Tuning a minibinder against an Asp23/Gls24 family protein

The target is an Asp23/Gls24 family envelope stress response protein from Nocardioidaceae.

Target sequence: MTEDQERRAADAAMLPIVASLGPAGVLGAHWLPDRAGTPVVWIRTATEAGRVAVESYAWVRPQVQVILARLGLPPDKVLALRLEVTSAEAEDRLFEE

Starting binder sequence: MSLEEIIREILRRHREVYDSFPYEREYESESEALREFGNKLLDVIEEVAEEQPDGEYSEEELISIFDPAIFRLLVEVKERLAAR

In silico complex, binder last:
């Protein structure tokens, strides 16, 4: 799978990931690099309490992995999945204060 | 320098990075462009950390504080790259 094909599959997976995690308070998900340049799923919640809750749920990572696998990401990338969670509330505090 | 003043200076410089980023350049991939942008944001944090008179906050502490801002700016850059 080429890097471009992988990116398109990952981007397409973000919609069902958000739909699946909506009841948990997730507003958005994005396929982005981490600080080391490794692709990661960034999950955005509405509130800081929601961010803490999502980080505490052991079921979230496997659920994201299943969706990524279903959209065709390579098994090694799915297995190595990294999740990062932020909240709109935390973003607003930094940019507004 | 207070933490609040450090945060404001980093945000100011991050805005300059965002505004001056060469969106029209030919990148090998979206990941390359995002990595380049993210590295510029981290460079700002390193620079401001070194500029502290007392060195009260480590570079690592400031990076941790800035995770939400880095994420938000990366999303915005990704959207601008997609729109070009």
């Amino acid at each position: 799978m080429t890097e471009d094909q992988e990116r398109r599959a990952a981007d397409a997976a973000m919609l069902p990931i958000v739909a699946s995690l909506g009841p948990a308070g997730v507003l958005g998900a994005h396929w982005l690099p981490d600080r080391a340049g490794t692709p990661v799923v960034w999950i955005r919640t509405a509130t800081e309490a929601g961010r803490v809750a999502v980080e505490s749920y052991a079921w979230v990572r496997p659920q994201v992995q299943v969706i990524l696998a279903r959209l065709g990401l390579p098994p090694d990338k799915v297995l190595a999945l990294r999740l990062e969670v932020t909240s709109a509330e935390a973003e607003d505090r930094l940019f507004e204060e | 320098m207070s933490l609040e003043e450090i945060i404001r200076e980093i945000l100011r410089r991050h805005r300059e990075v965002y505004d001056s980023f060469p969106y029209e350049r030919e990148y090998e991939s979206e990941s390359e462009a995002l990595r380049e942008f993210g590295n510029k944001l981290l460079d700002v944090i390193e620079e401001v950390a070194e500029e502290q008179p007392d060195g009260e906050y480590s570079e690592e502490e400031l990076i941790s504080i800035f995770d939400p801002a880095i994420f938000r700016l990366l999303v915005e850059v990704k959207e601008r790259l997609a729109a070009r």

Nothing here is measured in a laboratory: every structure and every effect on binding is a computed prediction.

The first variant, K78A, is predicted to bind far worse than the starting design. Lys78, on the binder's third helix, forms a salt bridge with target Asp11, hydrogen bonds to the backbone of target Trp31 and lies against target Leu32. Alanine has neither the reach nor the charge for this, and no reliable bound arrangement emerges. The lysine appears to be an anchor, and the starting design remains the incumbent, the best design so far.

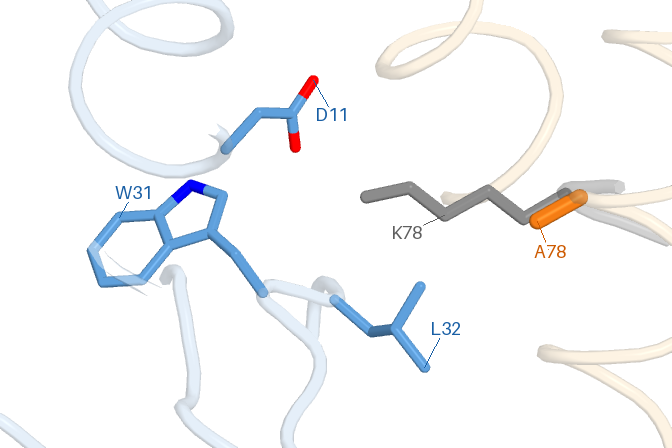
K78A beside target Asp11, Trp31 and Leu32, with the old side chain in gray, the new in orange and target residues in blue. Throughout, dashed lines are the polar contacts of just the one model drawn; some don't hold up in repeat predictions, and the text doesn't count them.

Q52E leaves predicted binding essentially unchanged. This binder loop position makes no stable contact with the target as either glutamine or glutamate, so the added charge has no evident partner. The mutation is not kept.

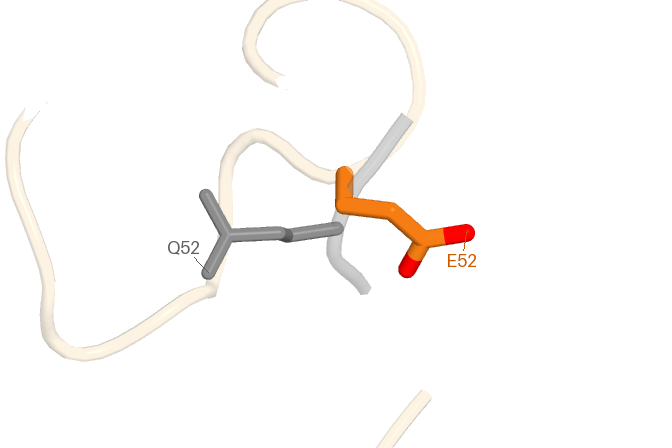
Q52E, with no target residue near enough to draw.

Together, L42K and F66M are predicted to strengthen binding. On the binder's second helix, Leu42 only grazes target Arg35, whereas lysine hydrogen bonds to that residue's backbone. On the third helix, Met66 brushes target Leu94, where Phe66 had no lasting contact. Elsewhere, binder Ser31 gains a hydrogen bond to target Glu3, binder Arg72 a salt bridge with target Glu91, and binder Leu74 a contact with target Pro33. The credit cannot be divided between the mutations, and both pass into the new incumbent.

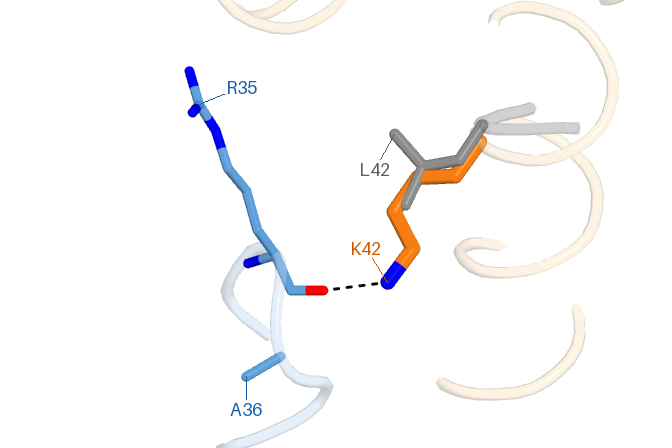
L42K beside target Arg35 and Ala36.

The variant carrying R8H and P68Y is predicted to bind much worse, and it has no dependable docked structure. In the incumbent, Arg8 on the first helix touches target Glu97, while Pro68 on the third nestles against target Ala90, Glu91 and Leu94. Tyrosine may be too bulky for the proline's place against this target helix, although the histidine could also contribute. Both mutations are discarded.

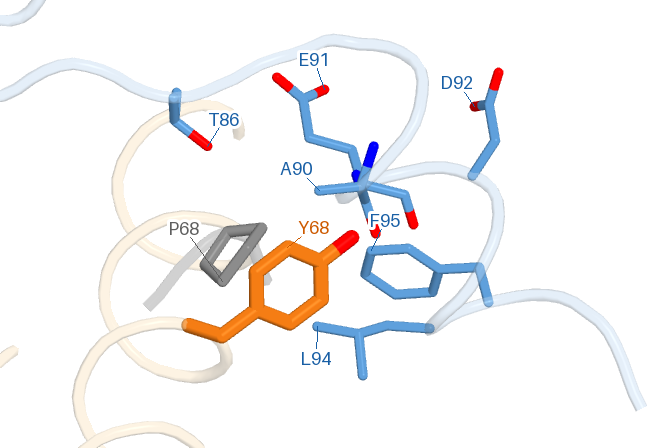
P68Y, overlaid on the earlier design's pose, with target Thr86, Ala90, Glu91, Asp92, Leu94 and Phe95.

Combining M66L with K78R is predicted to weaken binding sharply. Leu66 grazes target Leu94 just as methionine does. Arg78 preserves the lysine's contacts with target Asp11, Trp31 and Leu32, but brings its positive charge close to target Arg7. Binder Ile7 also loses touch with target Leu94, and binder Lys42 loses its hydrogen bond. Repulsion may offset the preserved salt bridge, though neither mutation is tested alone. The incumbent stands.

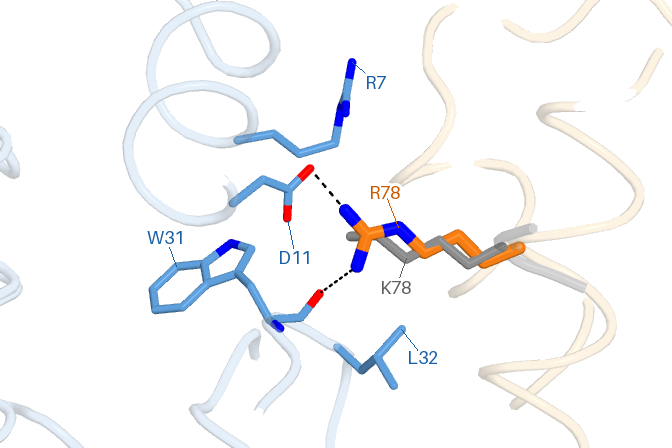
K78R among target Arg7, Asp11, Trp31 and Leu32.

R8V with K78W is also predicted to bind far worse, leaving no trustworthy complex to inspect. Valine is much shorter than the arginine that reaches target Glu97, and tryptophan puts a large neutral ring where lysine pairs with target Asp11. Given the result with alanine, losing Lys78 is probably enough to explain the decline. Neither change is retained.

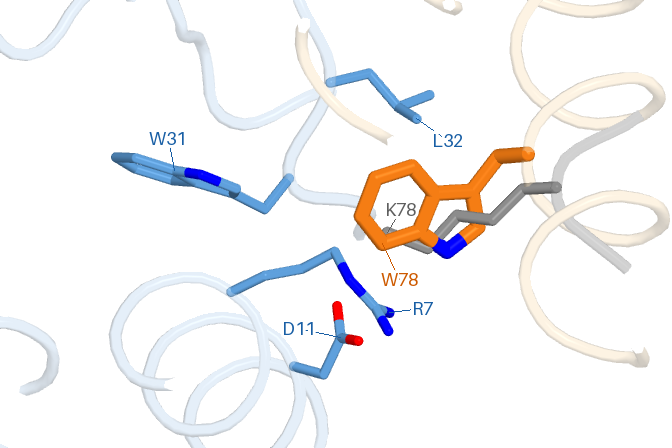
K78W with target Arg7, Asp11, Trp31 and Leu32.

On its own, K42Y is predicted to strengthen binding greatly. Tyrosine gives up the lysine's backbone hydrogen bond and instead packs against target Arg35. An aromatic ring plausibly suits the arginine's long side chain and flat charged tip, and it removes a positive charge from the vicinity. Salt bridges shift too: binder Glu59 pairs with target Arg35 as binder Asp67 lets go, and binder Glu30 pairs with target Arg7. Binder Ser31 now touches target Glu3 without hydrogen bonding. This variant becomes the incumbent.

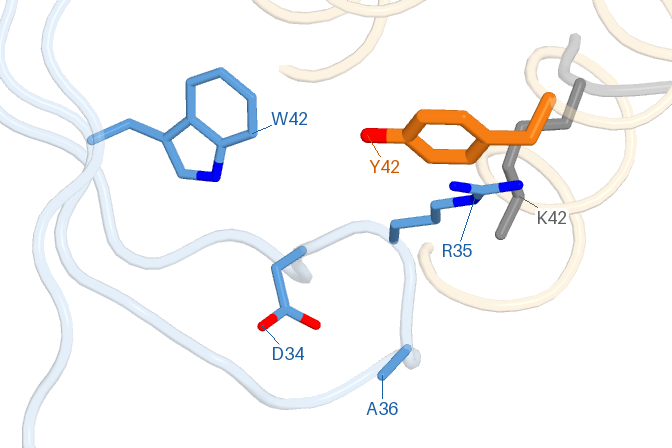
K42Y near target Asp34, Arg35, Ala36 and Trp42.

F71H makes no appreciable difference to predicted binding. Phe71, on the third helix, rests on target His30, Leu32, Trp42, Arg44, Thr86 and Glu91, mostly strand residues. The smaller histidine keeps Trp42 and Arg44 and hydrogen bonds to Thr86, perhaps making up for the reduced packing. Binder Lys78 loses its hydrogen bond to target Trp31, which therefore seems dispensable. The incumbent keeps its phenylalanine.

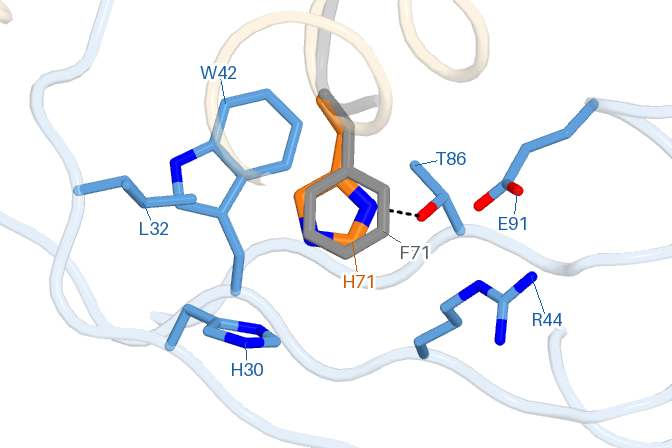
F71H against target His30, Leu32, Trp42, Arg44, Thr86 and Glu91.

With S64R and F71H together, predicted binding again holds level. Position 64 on the third helix has no persistent target contact as serine or arginine. His71 once more hydrogen bonds to target Thr86 and lies on target Trp42 and Arg44, here reaching Ile43 as well. The trade of packing for a polar contact still looks even, and the pair is set aside.

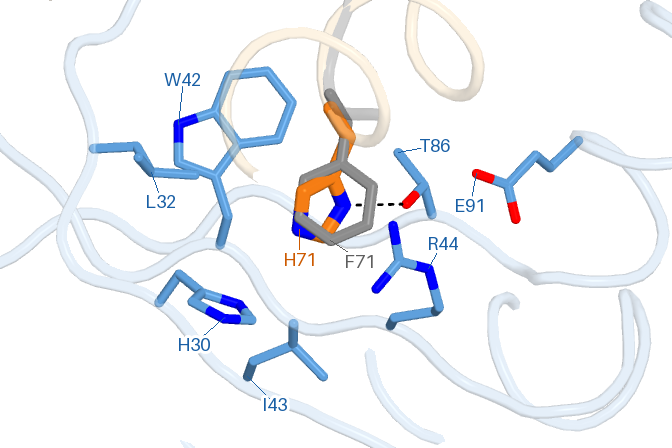
F71H with target His30, Leu32, Trp42, Ile43, Arg44, Thr86 and Glu91.

The pair D67E and A69G is predicted to bind about as well as the incumbent. Both sit on the third helix. Glutamate, like aspartate, leans on target Trp42 and holds a negative charge near target Glu84. Glycine reduces the alanine's packing on target Phe95 to a light touch on Leu94 and Phe95. Target Leu94 gains contact with binder Leu11 and Met66 while losing binder Pro68, so the changes may cancel. Neither is adopted.

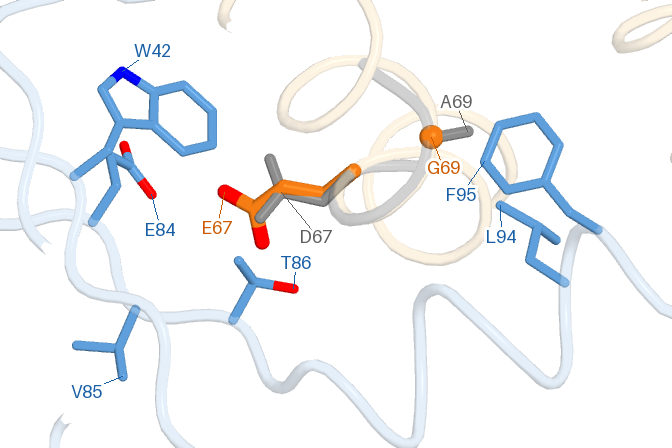
D67E and A69G near target Trp42, Glu84, Val85, Thr86, Leu94 and Phe95.

S64R alone has no clear effect on predicted binding. As before, neither side chain engages the target, which is consistent with its neutral showing alongside F71H. Ser64 stays.

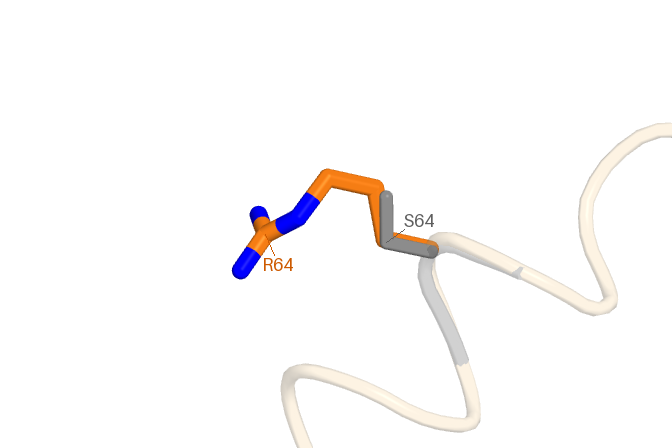
S64R, with no target residue within drawing range.

Pairing S31M with F71H is predicted to improve binding. Ser31, near the beginning of the second helix, touches only target Glu3, but methionine extends across target Trp31, Leu32, Pro33 and Pro39 as well. Its flexible, nonpolar side chain seems well suited to this hydrophobic patch. Nearby, binder Ser29 gains a hydrogen bond to target Glu3, and the backbone of binder Glu30 gains one to target Asp4. His71 again contacts target Trp42, Arg44 and Thr86. Because F71H alone is neutral in the same background, methionine probably supplies the gain. Both mutations enter the incumbent.

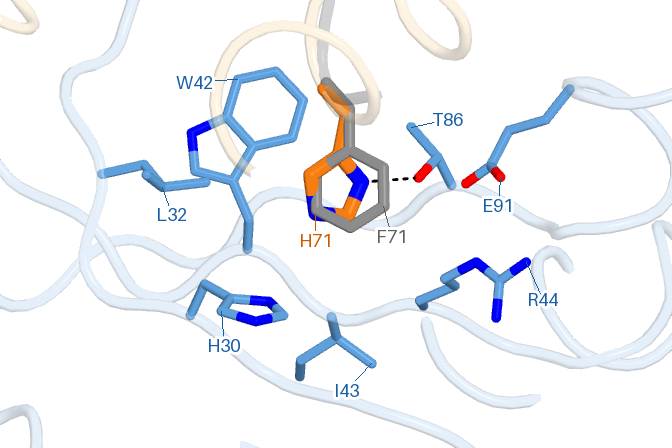
F71H amid target His30, Leu32, Trp42, Ile43, Arg44, Thr86 and Glu91.

M66Y plus P68Q is predicted to weaken binding severely. Tyr66 makes only the glancing contact with target Leu94 that methionine makes. Gln68 keeps the proline's contacts with target Thr86, Ala90 and Glu91 and adds a hydrogen bond to the backbone of target Ser87, but it loses Leu94, as does binder Ile7. The new bond may be poor compensation for that hydrophobic packing, although either mutation could be responsible. The variant is dropped.

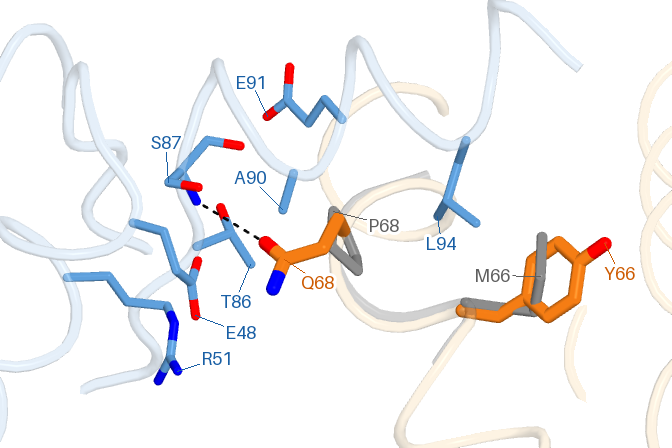
P68Q and M66Y with target Glu48, Arg51, Thr86, Ser87, Ala90, Glu91 and Leu94.

D67T with V75I is predicted neither to strengthen nor to weaken binding. Threonine still rests on target Trp42 and removes the negative charge near target Glu84, suggesting that this repulsion costs little. Further along the third helix, isoleucine meets target His30 just as valine does. The incumbent is unchanged.

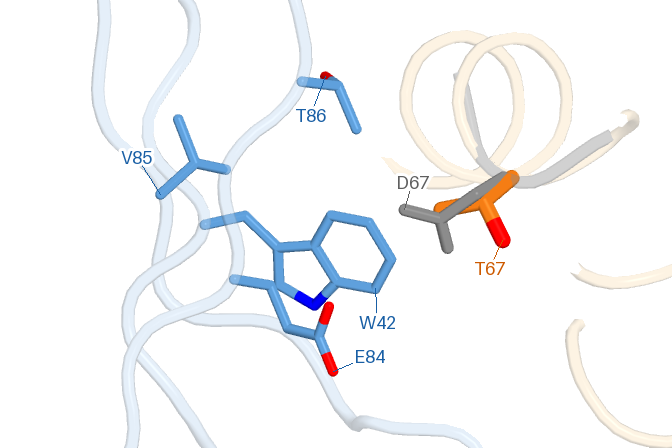
D67T beside target Trp42, Glu84, Val85 and Thr86.

Predicted binding stays much the same with Y18F and Q52L. Both mutations make the binder less polar, one on the first helix and one in a loop, but neither position is in regular contact with the target before or after. They are not carried forward.

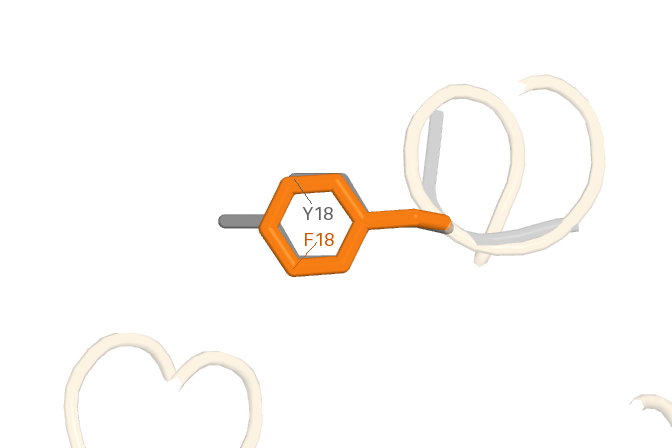
Y18F, with no target residue close enough to show.

A variant bearing L11V and D67Q is likewise predicted to match the incumbent. On the first helix, the shorter valine still reaches target Phe95. Glutamine keeps the contact with target Trp42 and, like threonine, removes the like charge near target Glu84 without evident benefit. Some packing is gained elsewhere, while the hydrogen bond from binder Glu30 to target Asp4 is lost. The incumbent remains.

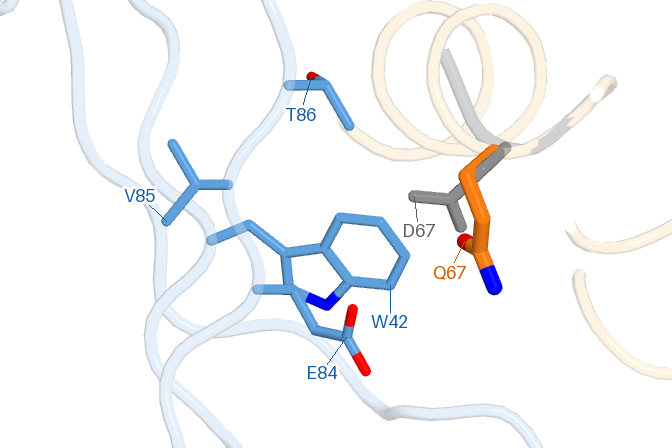
D67Q near target Trp42, Glu84, Val85 and Thr86.

Introducing M31A and R35Q gives a variant predicted to bind far worse. Alanine abandons the methionine's hydrophobic patch and scarcely reaches target Glu3. The binder's Arg35, a turn along the second helix, forms a salt bridge with that glutamate, packs against target Pro33 and Gly37, and hydrogen bonds to the Gly37 backbone. Glutamine retains only the packing on Gly37. The hydrogen bonds from binder Ser29 and Glu30 also vanish. This end of the interface seems to loosen as a whole, though the two mutations' shares are unknown. Both are rejected.

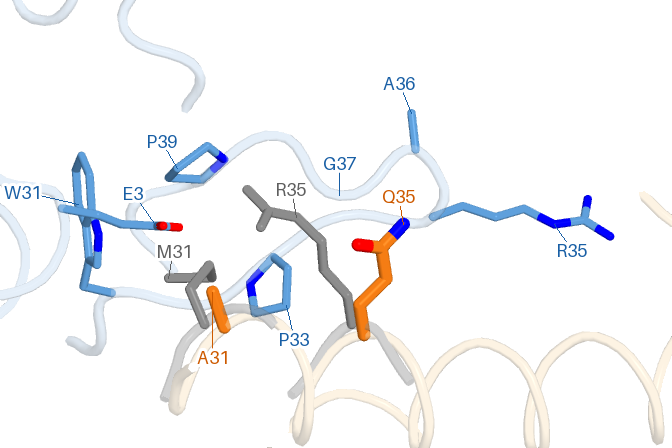
R35Q and M31A with target Glu3, Trp31, Pro33, Arg35, Ala36, Gly37 and Pro39.

R8E together with R72L leaves predicted binding about where it was. Glu8 places a like charge beside target Glu97, and Leu72, on the third helix, keeps the arginine's contact with target Glu91 but loses Phe95. Meanwhile binder Met66 settles on target Leu94, and binder Lys78 regains its hydrogen bond to target Trp31. Neither arginine appears essential, which points further toward P68Y and K78W as the causes of the earlier losses involving position 8. The incumbent is retained.

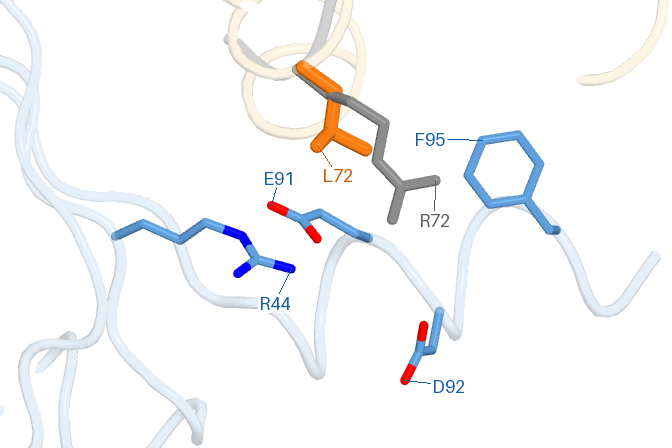
R72L near target Arg44, Glu91, Asp92 and Phe95.

The best design overall is therefore the incumbent carrying S31M, L42Y, F66M and F71H. It is predicted to bind far better than the starting design, and its interface is modelled with confidence.

Final binder sequence: MSLEEIIREILRRHREVYDSFPYEREYESEMEALREFGNKLYDVIEEVAEEQPDGEYSEEELISIMDPAIHRLLVEVKERLAAR

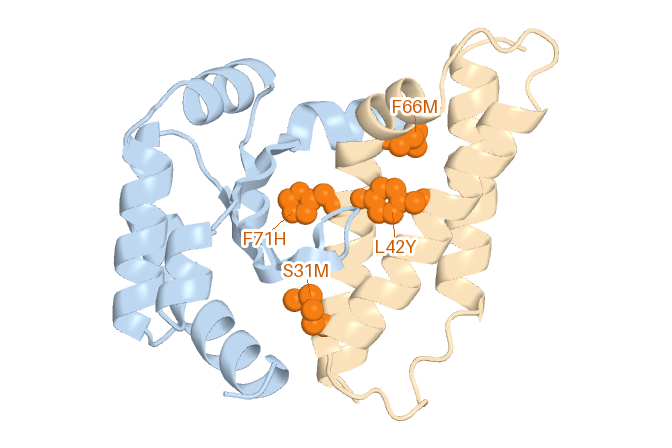
The final complex, with the target in pale blue, the binder in pale orange and side chains that differ from the start as orange spheres.

Against this target, the predictions favor lysine at binder position 78, paired with target Asp11 and lying on target Leu32. They favor tyrosine at 42 against target Arg35, which binder Glu59 and Glu60 also engage. A long nonpolar side chain such as methionine at 31 suits the patch around target Trp31 and Pro33, with binder Arg35 alongside to reach target Glu3. Proline at 68 appears to suit the target helix around Leu94, while position 71 accepts either phenylalanine or histidine against target Trp42 and Arg44.

Binder positions 18, 52, 64 and 67 tolerate the substitutions tried but offer no predicted gain. The changes to avoid are replacing Lys78, even with arginine, putting larger residues at 68, and shortening 31 and 35 together. Of these, only K78A is tested alone, and the warnings about Arg78 and Gln68 could equally reflect the accompanying loss of Met66, so that methionine is best kept too.